# Recognition of a DUF488 protein by a nanobody

The target was a DUF488 domain-containing protein from the Terrabacteria group, possibly a single domain of it, and the binder was a 113-residue nanobody. All structures and outcomes here come from a prediction model rather than measurement, and real binding may differ.

Target: MDHIKIKRVYEPPEDTDGKRILVDRLWPRGISKKRAALDSWAKEIAPSPDLRKWFGHEAKKLNDFGKAYRGELTRNPDAMAWASKIADWLKQGDVTLLYAAKNPQVNHALILKDWLEQKILKIEI

Starting design: DVQLQASGGGSVQAGGSLRLSCVASQNIESFGLMGWYRQVPGSQRERVALIRGSATAYAGSVEGRFTISRDNAKNSIYLQMNNLKPEDSAVYYCRATNRGDYWGQGTQVTVSS

Predicted structure:
Amino acid sequence: MDHIKIKRVYEPPEDTDGKRILVDRLWPRGISKKRAALDSWAKEIAPSPDLRKWFGHEAKKLNDFGKAYRGELTRNPDAMAWASKIADWLKQGDVTLLYAAKNPQVNHALILKDWLEQKILKIEI
Amino acid sequence: DVQLQASGGGSVQAGGSLRLSCVASQNIESFGLMGWYRQVPGSQRERVALIRGSATAYAGSVEGRFTISRDNAKNSIYLQMNNLKPEDSAVYYCRATNRGDYWGQGTQVTVSS
Repeated sequence: MDHIKIKRVYEPPEDTDGKRILVDRLWPRGISKKRAALDSWAKEIAPSPDLRKWFGHEAKKLNDFGKAYRGELTRNPDAMAWASKIADWLKQGDVTLLYAAKNPQVNHALILKDWLEQKILKIEI
Repeated sequence: DVQLQASGGGSVQAGGSLRLSCVASQNIESFGLMGWYRQVPGSQRERVALIRGSATAYAGSVEGRFTISRDNAKNSIYLQMNNLKPEDSAVYYCRATNRGDYWGQGTQVTVSS
């Protein structure tokens, strides 16, 4: 409860997901709006197109990707606005970041979750 | 019902160290926000250190001196307090939230000059 979680958008929605936020820049292929059951689409905080292309979801690049993506988030005013909104939602339950990438251990949502947790704690302290 | 038991307080001279422990009666992975707070008589409880997931944050007055950590296997969070000052003297409370808001009973820390 009161957790930021990540989940593939293709997995079935569950009541325990809380607020469901898609964090990919592009709409995932093969899923309808109804089946995705989003509360929001935060495409403005997804990695830049060039960074996503360079990353290619390659495990060996995850550390360097993480550094670059955190830099993008820190410079992006929309990311701080989303951190504030998510902090408010966490008062009422869980928040689940949805992503399309196949590997649950190698994706941008992992980095975004950690970044949000840090920013939200700065708001809460 | 969740119970939190705080321990590890005591008396120490300025510059000394103490480690506080807070043991939960249930799996602490179920909590979203956990932390340590402190209170001197006549004042409101103030935030000392918070932990959520892998992220930690500290009040400015303790940053660099205190470290919050957790051990899921022991259902515990800790507060390592180094370079203690007389103004750190207080009753320290651990707190955890999920759907409810749970507080430990507190442990007294007294720092003498």

Numbering is sequential along each chain, not by an antibody scheme, and every change was made in the binder.

The starting design sat across the target's two ends. Its CDR1 backbone hydrogen-bonded to the target's Met1 and His3, while Arg99 of CDR3 rested against Met1. In CDR2, Leu50, Arg52, Ala55 and Ala57 lay along the target's C-terminal helix and tail, from Glu117 to Ile125, and framework Arg47 reached the target's Glu124 and Ile125.

## Round 1

Per the model, changing leucine 50 to tryptophan and alanine 57 to valine probably impaired recognition severely. Both original residues had packed against the target's Leu121 and Ile125, with Leu50 also touching Glu124. The variant had no reliable pose, perhaps because two larger side chains crowded one patch.

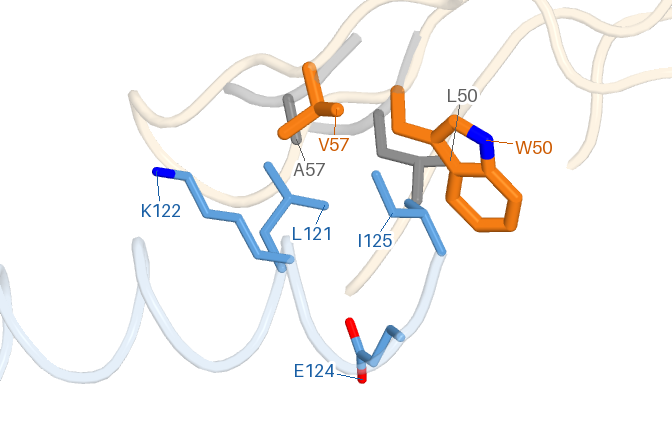
Leucine 50 to tryptophan and alanine 57 to valine near the target's Leu121, Glu124 and Ile125, with old side chains gray, new ones orange and target residues blue. Each close-up shows one of several predicted models, with close polar atoms joined by dashes; the text counts only contacts that most of the models share.

## Round 2

For serine 30 to threonine with leucine 50 to lysine, the predicted call was much worse. Ser30 had only grazed the target's Met1 and His3, whereas lysine brought a charge to a position facing its nonpolar Leu121 and Ile125. That mismatch was a plausible cause, though no dependable pose emerged to show it.

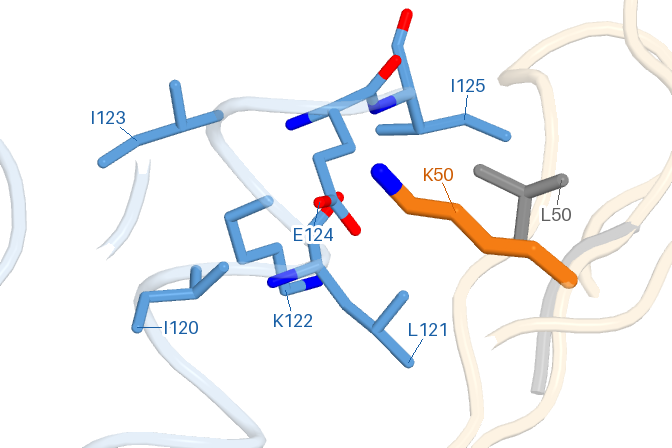
Leucine 50 to lysine, overlaid on the earlier pose, near the target's Leu121, Glu124 and Ile125.

## Round 3

With phenylalanine 31 changed to tyrosine and leucine 50 to isoleucine, predicted binding was far poorer. Phe31 had bonded to the target's His3 through its backbone, which tyrosine shares. Isoleucine is as nonpolar as leucine but branches earlier, so shape may have mattered against the target's helix. The model could not place this variant with confidence.

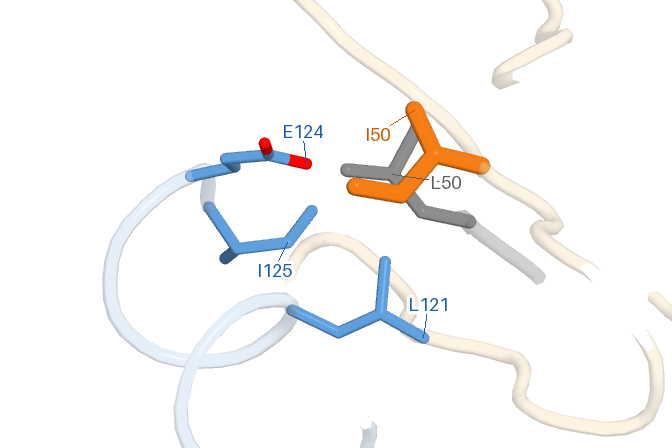
Leucine 50 to isoleucine near the target's Leu121, Glu124 and Ile125.

## Round 4

According to the model, arginine 52 to glutamate with serine 54 to threonine probably did great harm to recognition. Arg52 had formed a salt bridge with the target's Glu124, bonded to its Asp2 backbone and packed against Leu121. Ser54 had skimmed the target's Asp114 and Glu117. No credible pose remained, and repulsion between glutamate and this acidic surface was a likely reason.

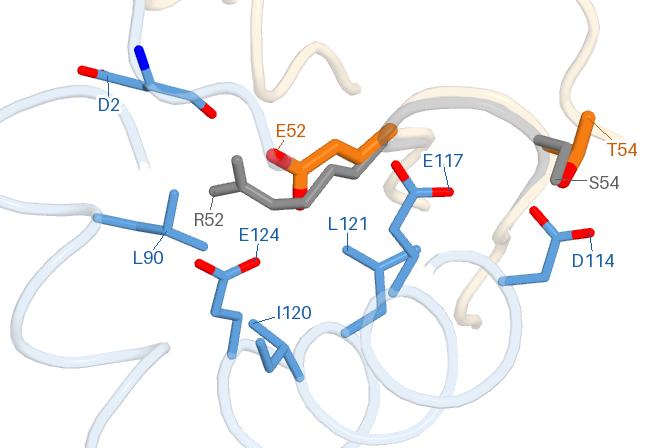
Arginine 52 to glutamate and serine 54 to threonine, overlaid on the earlier pose, near the target's Asp2, Glu117, Leu121 and Glu124.

## Round 5

Leucine 33 to phenylalanine with glycine 53 to glutamine drew a predicted call of much worse. Leu33 had lightly touched the target's Leu121 and Glu124, and Gly53 its Glu117. Either position may have lacked room for so much bulk, but the uncertain pose left this open.

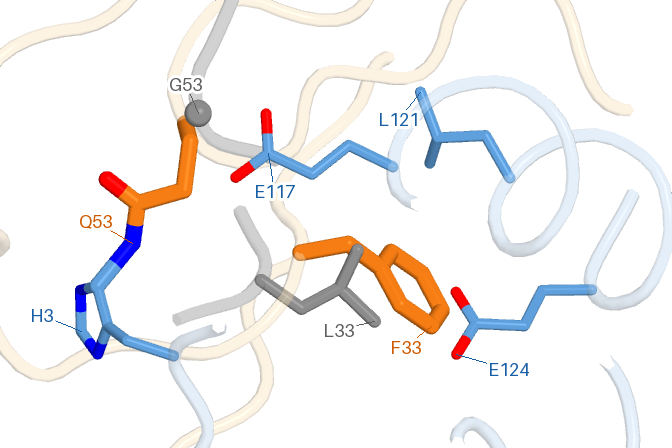
Leucine 33 to phenylalanine and glycine 53 to glutamine near the target's His3, Glu117, Leu121 and Glu124.

## Round 6

Under the change of leucine 50 to lysine and tyrosine 58 to glycine, computed binding fell sharply, and the pose was unreliable. Lysine again replaced a side chain suited to the target's nonpolar patch. Tyr58 had only brushed the target's Ile125, although glycine could have loosened the binder's own strand.

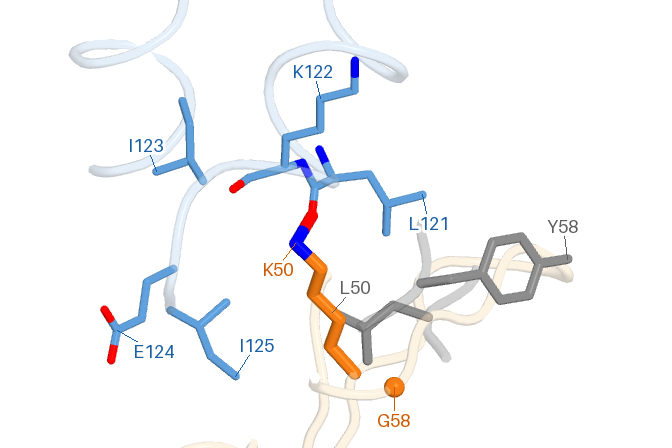
Leucine 50 to lysine and tyrosine 58 to glycine near the target's Leu121, Glu124 and Ile125.

## Round 7

Per the model, arginine 52 to methionine with arginine 99 to histidine probably enhanced recognition greatly. Met52 gave up arginine's salt bridge and hydrogen bond, and packed against the target's Met1, Glu117, Ile120 and Leu121. His99 traded contact with the target's Met1 for hydrogen bonds to its Asp2.

The binder's Leu33 and Thr97 gained bonds to the target's Met1 backbone, while Glu29 and Gly32 lost their bonds to the N-terminus. Flexible, nonpolar methionine seemed well matched to the helix face, though the credit could not be divided. Both changes were carried forward.

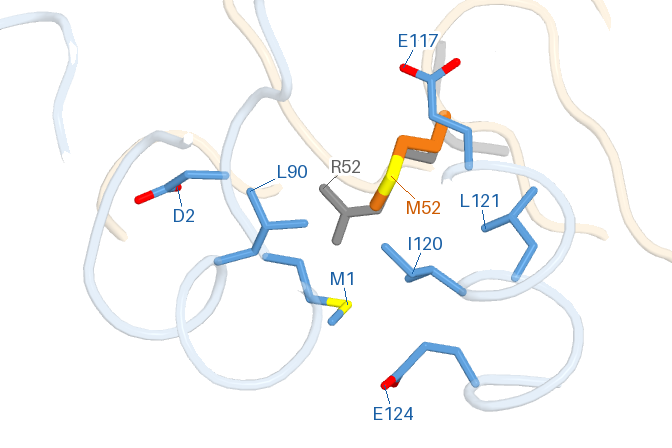
Arginine 52 to methionine near the target's Met1, Glu117, Ile120, Leu121 and Glu124.

## Round 8

For methionine 52 to asparagine with threonine 56 to lysine, the predicted call was far worse than the best design so far. Thr56 had merely grazed the target's Leu121. Short, polar asparagine probably could not reproduce methionine's packing against the target's Ile120 and Leu121, and no convincing pose was found.

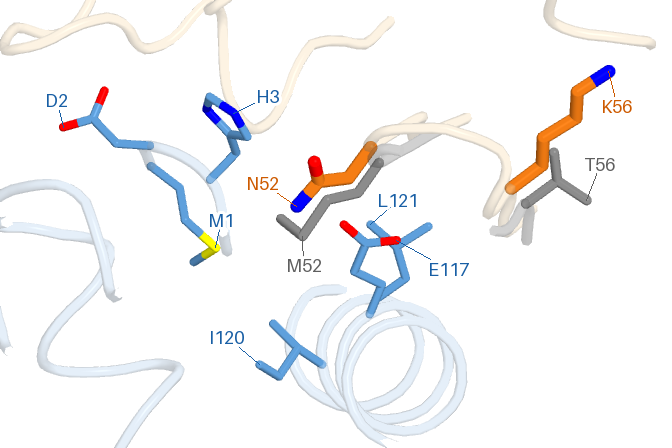
Methionine 52 to asparagine and threonine 56 to lysine near the target's Met1, Glu117, Ile120 and Leu121.

## Round 9

With phenylalanine 31 changed to tyrosine and isoleucine 51 to glutamine, binding was predicted to be worse. Phe31 had by then only touched the target's His3, whereas Tyr31 and its neighbor Ser30 made backbone hydrogen bonds to it. Position 51 stayed marginal to the target's Leu121. These contacts did not explain the decline.

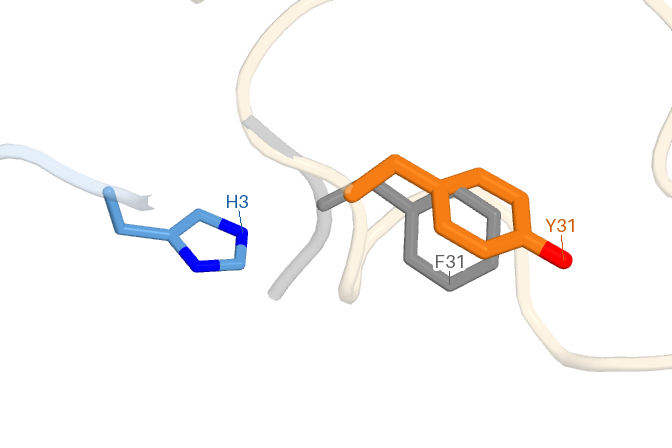
Phenylalanine 31 to tyrosine beside the target's His3.

## Round 10

In the model, threonine 56 to arginine probably left recognition intact. Both side chains only skimmed the target's Leu121, although the binder's Ala55 now packed against it. This tolerance of a long, positive residue suggested that asparagine had been the greater problem in round 8. The change was not kept.

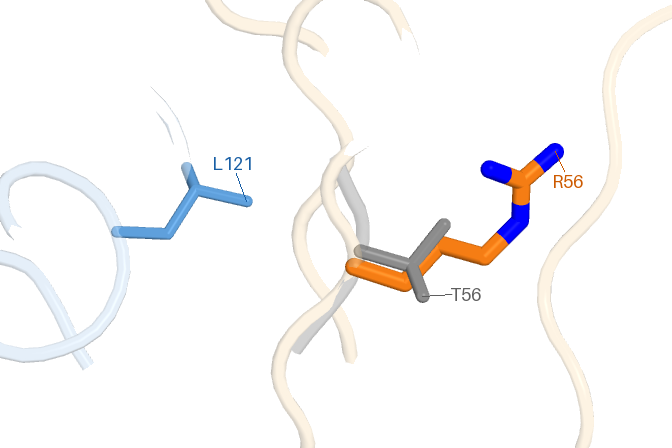
Threonine 56 to arginine beside the target's Leu121.

## Round 11

Glycine 32 to serine with leucine 33 to phenylalanine received a predicted call of much worse. Where glycine had made only light contact, Ser32 bonded to the backbone of the target's Met1 and Asp2. Phe33, however, lost leucine's backbone bond and packing with Met1 and lay against the target's Leu121 and Glu124. The binder's Met52 lost the target's Ile120, so added bulk may have disturbed the fit.

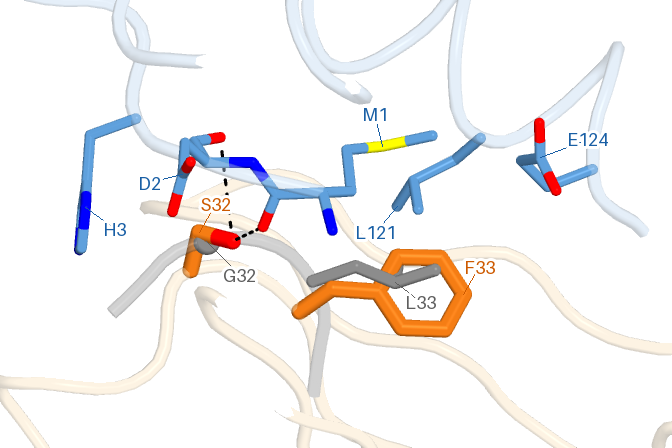
Glycine 32 to serine and leucine 33 to phenylalanine near the target's Met1, Asp2, His3, Leu121 and Glu124.

## Round 12

Under the change of glycine 32 to arginine and leucine 50 to glutamine, expected binding dropped steeply. Arginine may have crowded the target's first three residues, and polar glutamine replaced a leucine that had packed against its Glu124 and Ile125. Without a trustworthy pose, neither could be singled out.

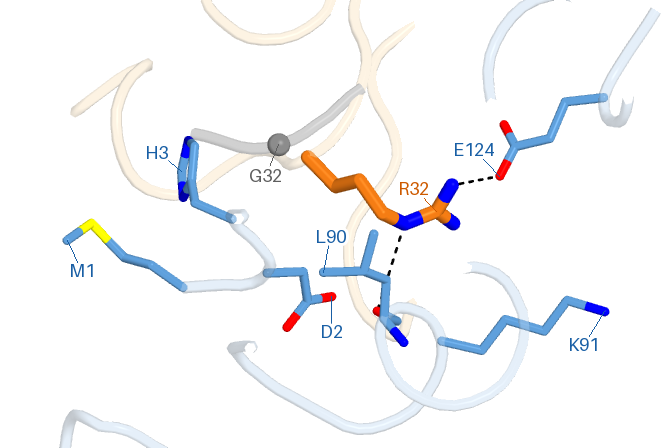
Glycine 32 to arginine near the target's Met1, Asp2 and His3.

## Round 13

Per the model, serine 30 to glutamine with alanine 55 to histidine probably enhanced recognition. Position 30 remained peripheral. His55 kept alanine's packing against the target's Glu117 and Gln118 and reached further to hydrogen-bond with Asp114, a natural partner for a ring that can donate hydrogen bonds.

The binder's Ser54 lost its own bond to that aspartate, and Leu33 its bond to the target's Met1, while Glu29, Gly32 and Asn98 gained backbone bonds to the N-terminus. Histidine looked the likelier contributor but was not tested alone. Both changes were kept.

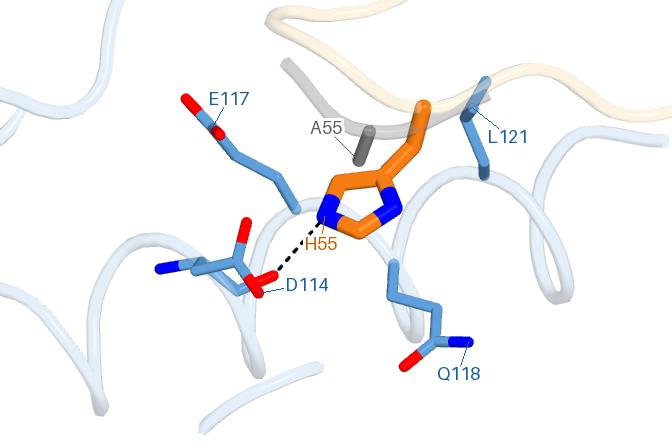
Alanine 55 to histidine near the target's Asp114, Glu117 and Gln118.

## Round 14

For phenylalanine 31 to leucine, the predicted call was far worse. Light contact with the target's Met1 and His3 gave way to a backbone bond with His3. The binder's Leu33 and Ser54 regained their earlier bonds, but Gly32 and Asn98 lost theirs to the target's Met1, and Met52 left its Ile120. The phenyl ring may have helped to shape CDR1.

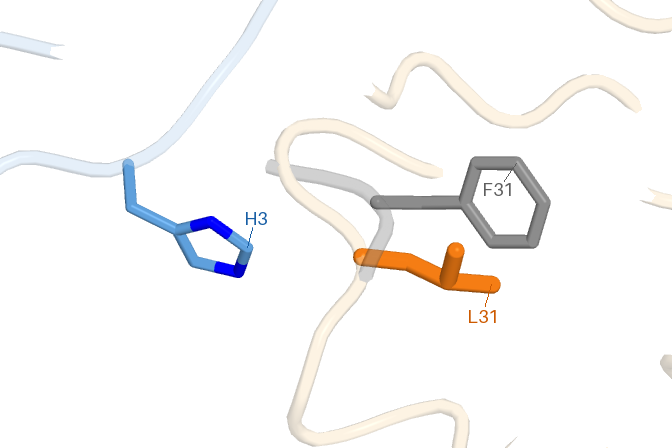
Phenylalanine 31 to leucine beside the target's His3.

## Round 15

With glycine 53 changed to serine, predicted binding was better. Glycine had scarcely reached the target's Glu117, whereas serine hydrogen-bonded to it. A small hydroxyl apparently suited this acidic partner without the bulk of the glutamine tried in round 5. The change joined the best design so far.

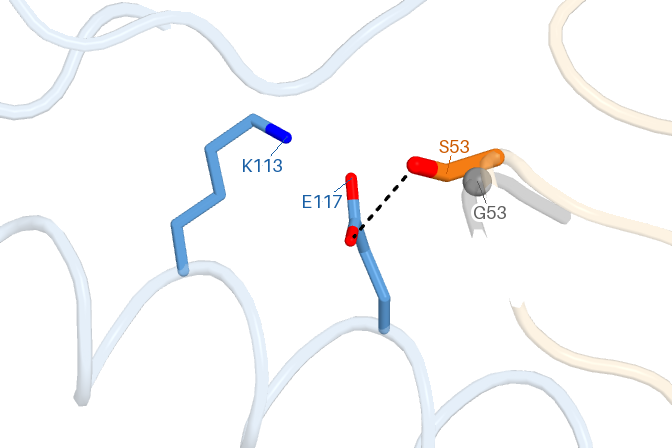
Glycine 53 to serine near the target's Lys113 and Glu117.

## Round 16

According to the model, tyrosine 58 to serine with asparagine 98 to tryptophan probably weakened recognition greatly. Position 58 still only brushed the target's Ile125. Trp98 lost asparagine's backbone bond to the target's Met1, and the binder's Phe31 lost a bond to His3. The large ring may have unsettled the hold on the N-terminus.

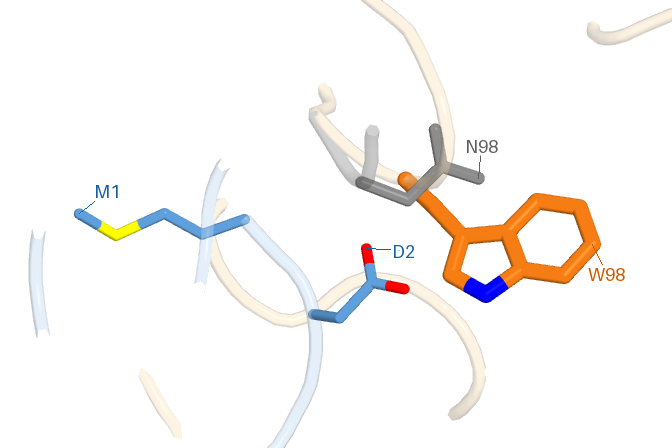
Asparagine 98 to tryptophan near the target's Met1 and Asp2.

## Round 17

Glutamine 30 to tyrosine with leucine 50 to histidine brought a predicted call of much worse. Gln30 had only grazed the target's Asp2 and His3. A flat, polar histidine was probably a poor substitute for leucine against the target's Leu121 and Ile125, and the binder's placement became uncertain.

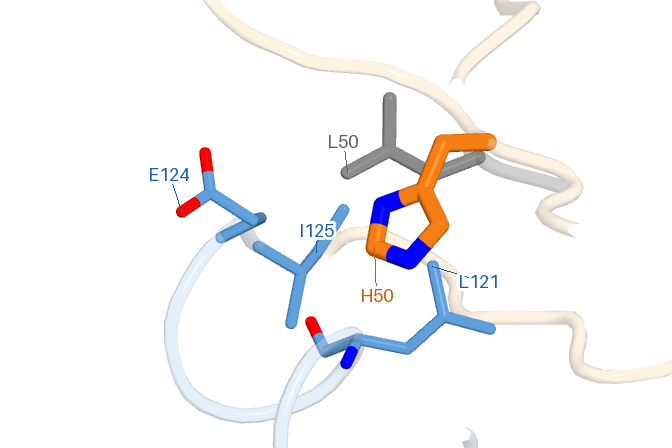
Leucine 50 to histidine, overlaid on the earlier pose, near the target's Leu121, Glu124 and Ile125.

## Round 18

Under the change of glycine 32 to leucine and asparagine 98 to valine, modelled binding was far poorer. Both positions lost their backbone bonds to the target's Met1, and Leu32 packed against its His3 and Leu90 instead. The binder's Glu29 and Phe31 lost their bonds to His3, while Gln30 gained one and His99 reached the target's Gly93. The loops appeared to have shifted to a less favorable position.

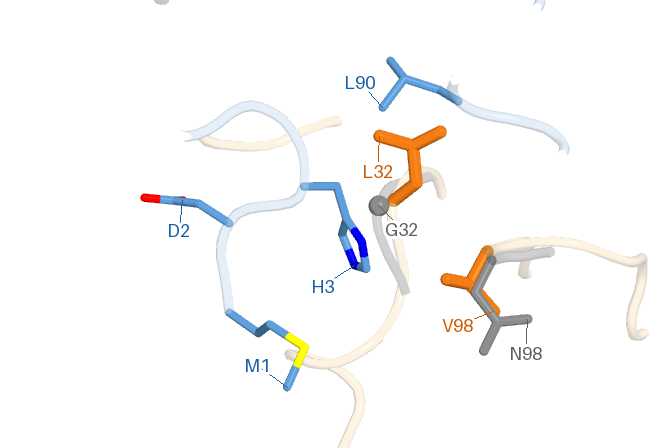
Glycine 32 to leucine and asparagine 98 to valine near the target's Met1, Asp2, His3 and Leu90.

## What the target asks of a binder

The best design overall came from round 15. It carried Gln30, Met52, Ser53, His55 and His99, had a confidently modelled interface and was predicted to bind far better than the start.

Final design: DVQLQASGGGSVQAGGSLRLSCVASQNIEQFGLMGWYRQVPGSQRERVALIMSSHTAYAGSVEGRFTISRDNAKNSIYLQMNNLKPEDSAVYYCRATNHGDYWGQGTQVTVSS

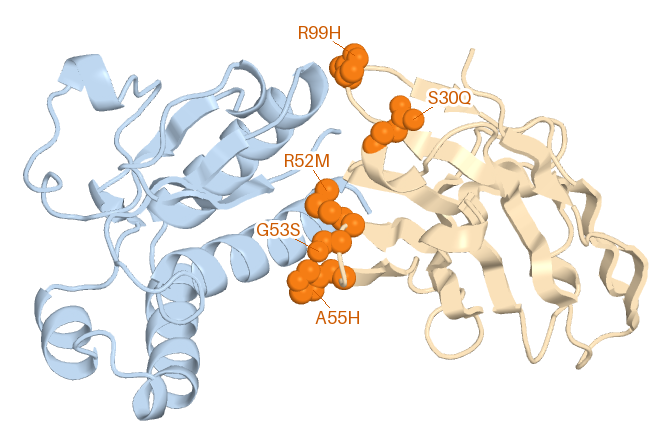
The final complex, with the target pale blue, the binder pale orange and side chains that differ from the start as orange spheres.

The predictions favored nonpolar side chains against the target's Ile120, Leu121 and Ile125: leucine at binder position 50, methionine at 52 and alanine at 57, with Arg47 bonding to the target's Glu124 backbone alongside. Every variant that replaced Leu50 lost its pose, although each also carried a second change.

The target's acidic residues favored hydrogen-bond donors, with the binder's Ser53 facing Glu117, His55 facing Asp114 and His99 facing Asp2. Only the serine's benefit was shown in isolation.

The target's N-terminus was held largely through backbone bonds from CDR1 and CDR3, and here the predictions favored keeping the binder's Phe31, Gly32, Leu33 and Asn98. They argued against added bulk at 32, 33 or 98, against glutamate or asparagine at 52, and against new hydrogen bonds won at the expense of the surrounding fit.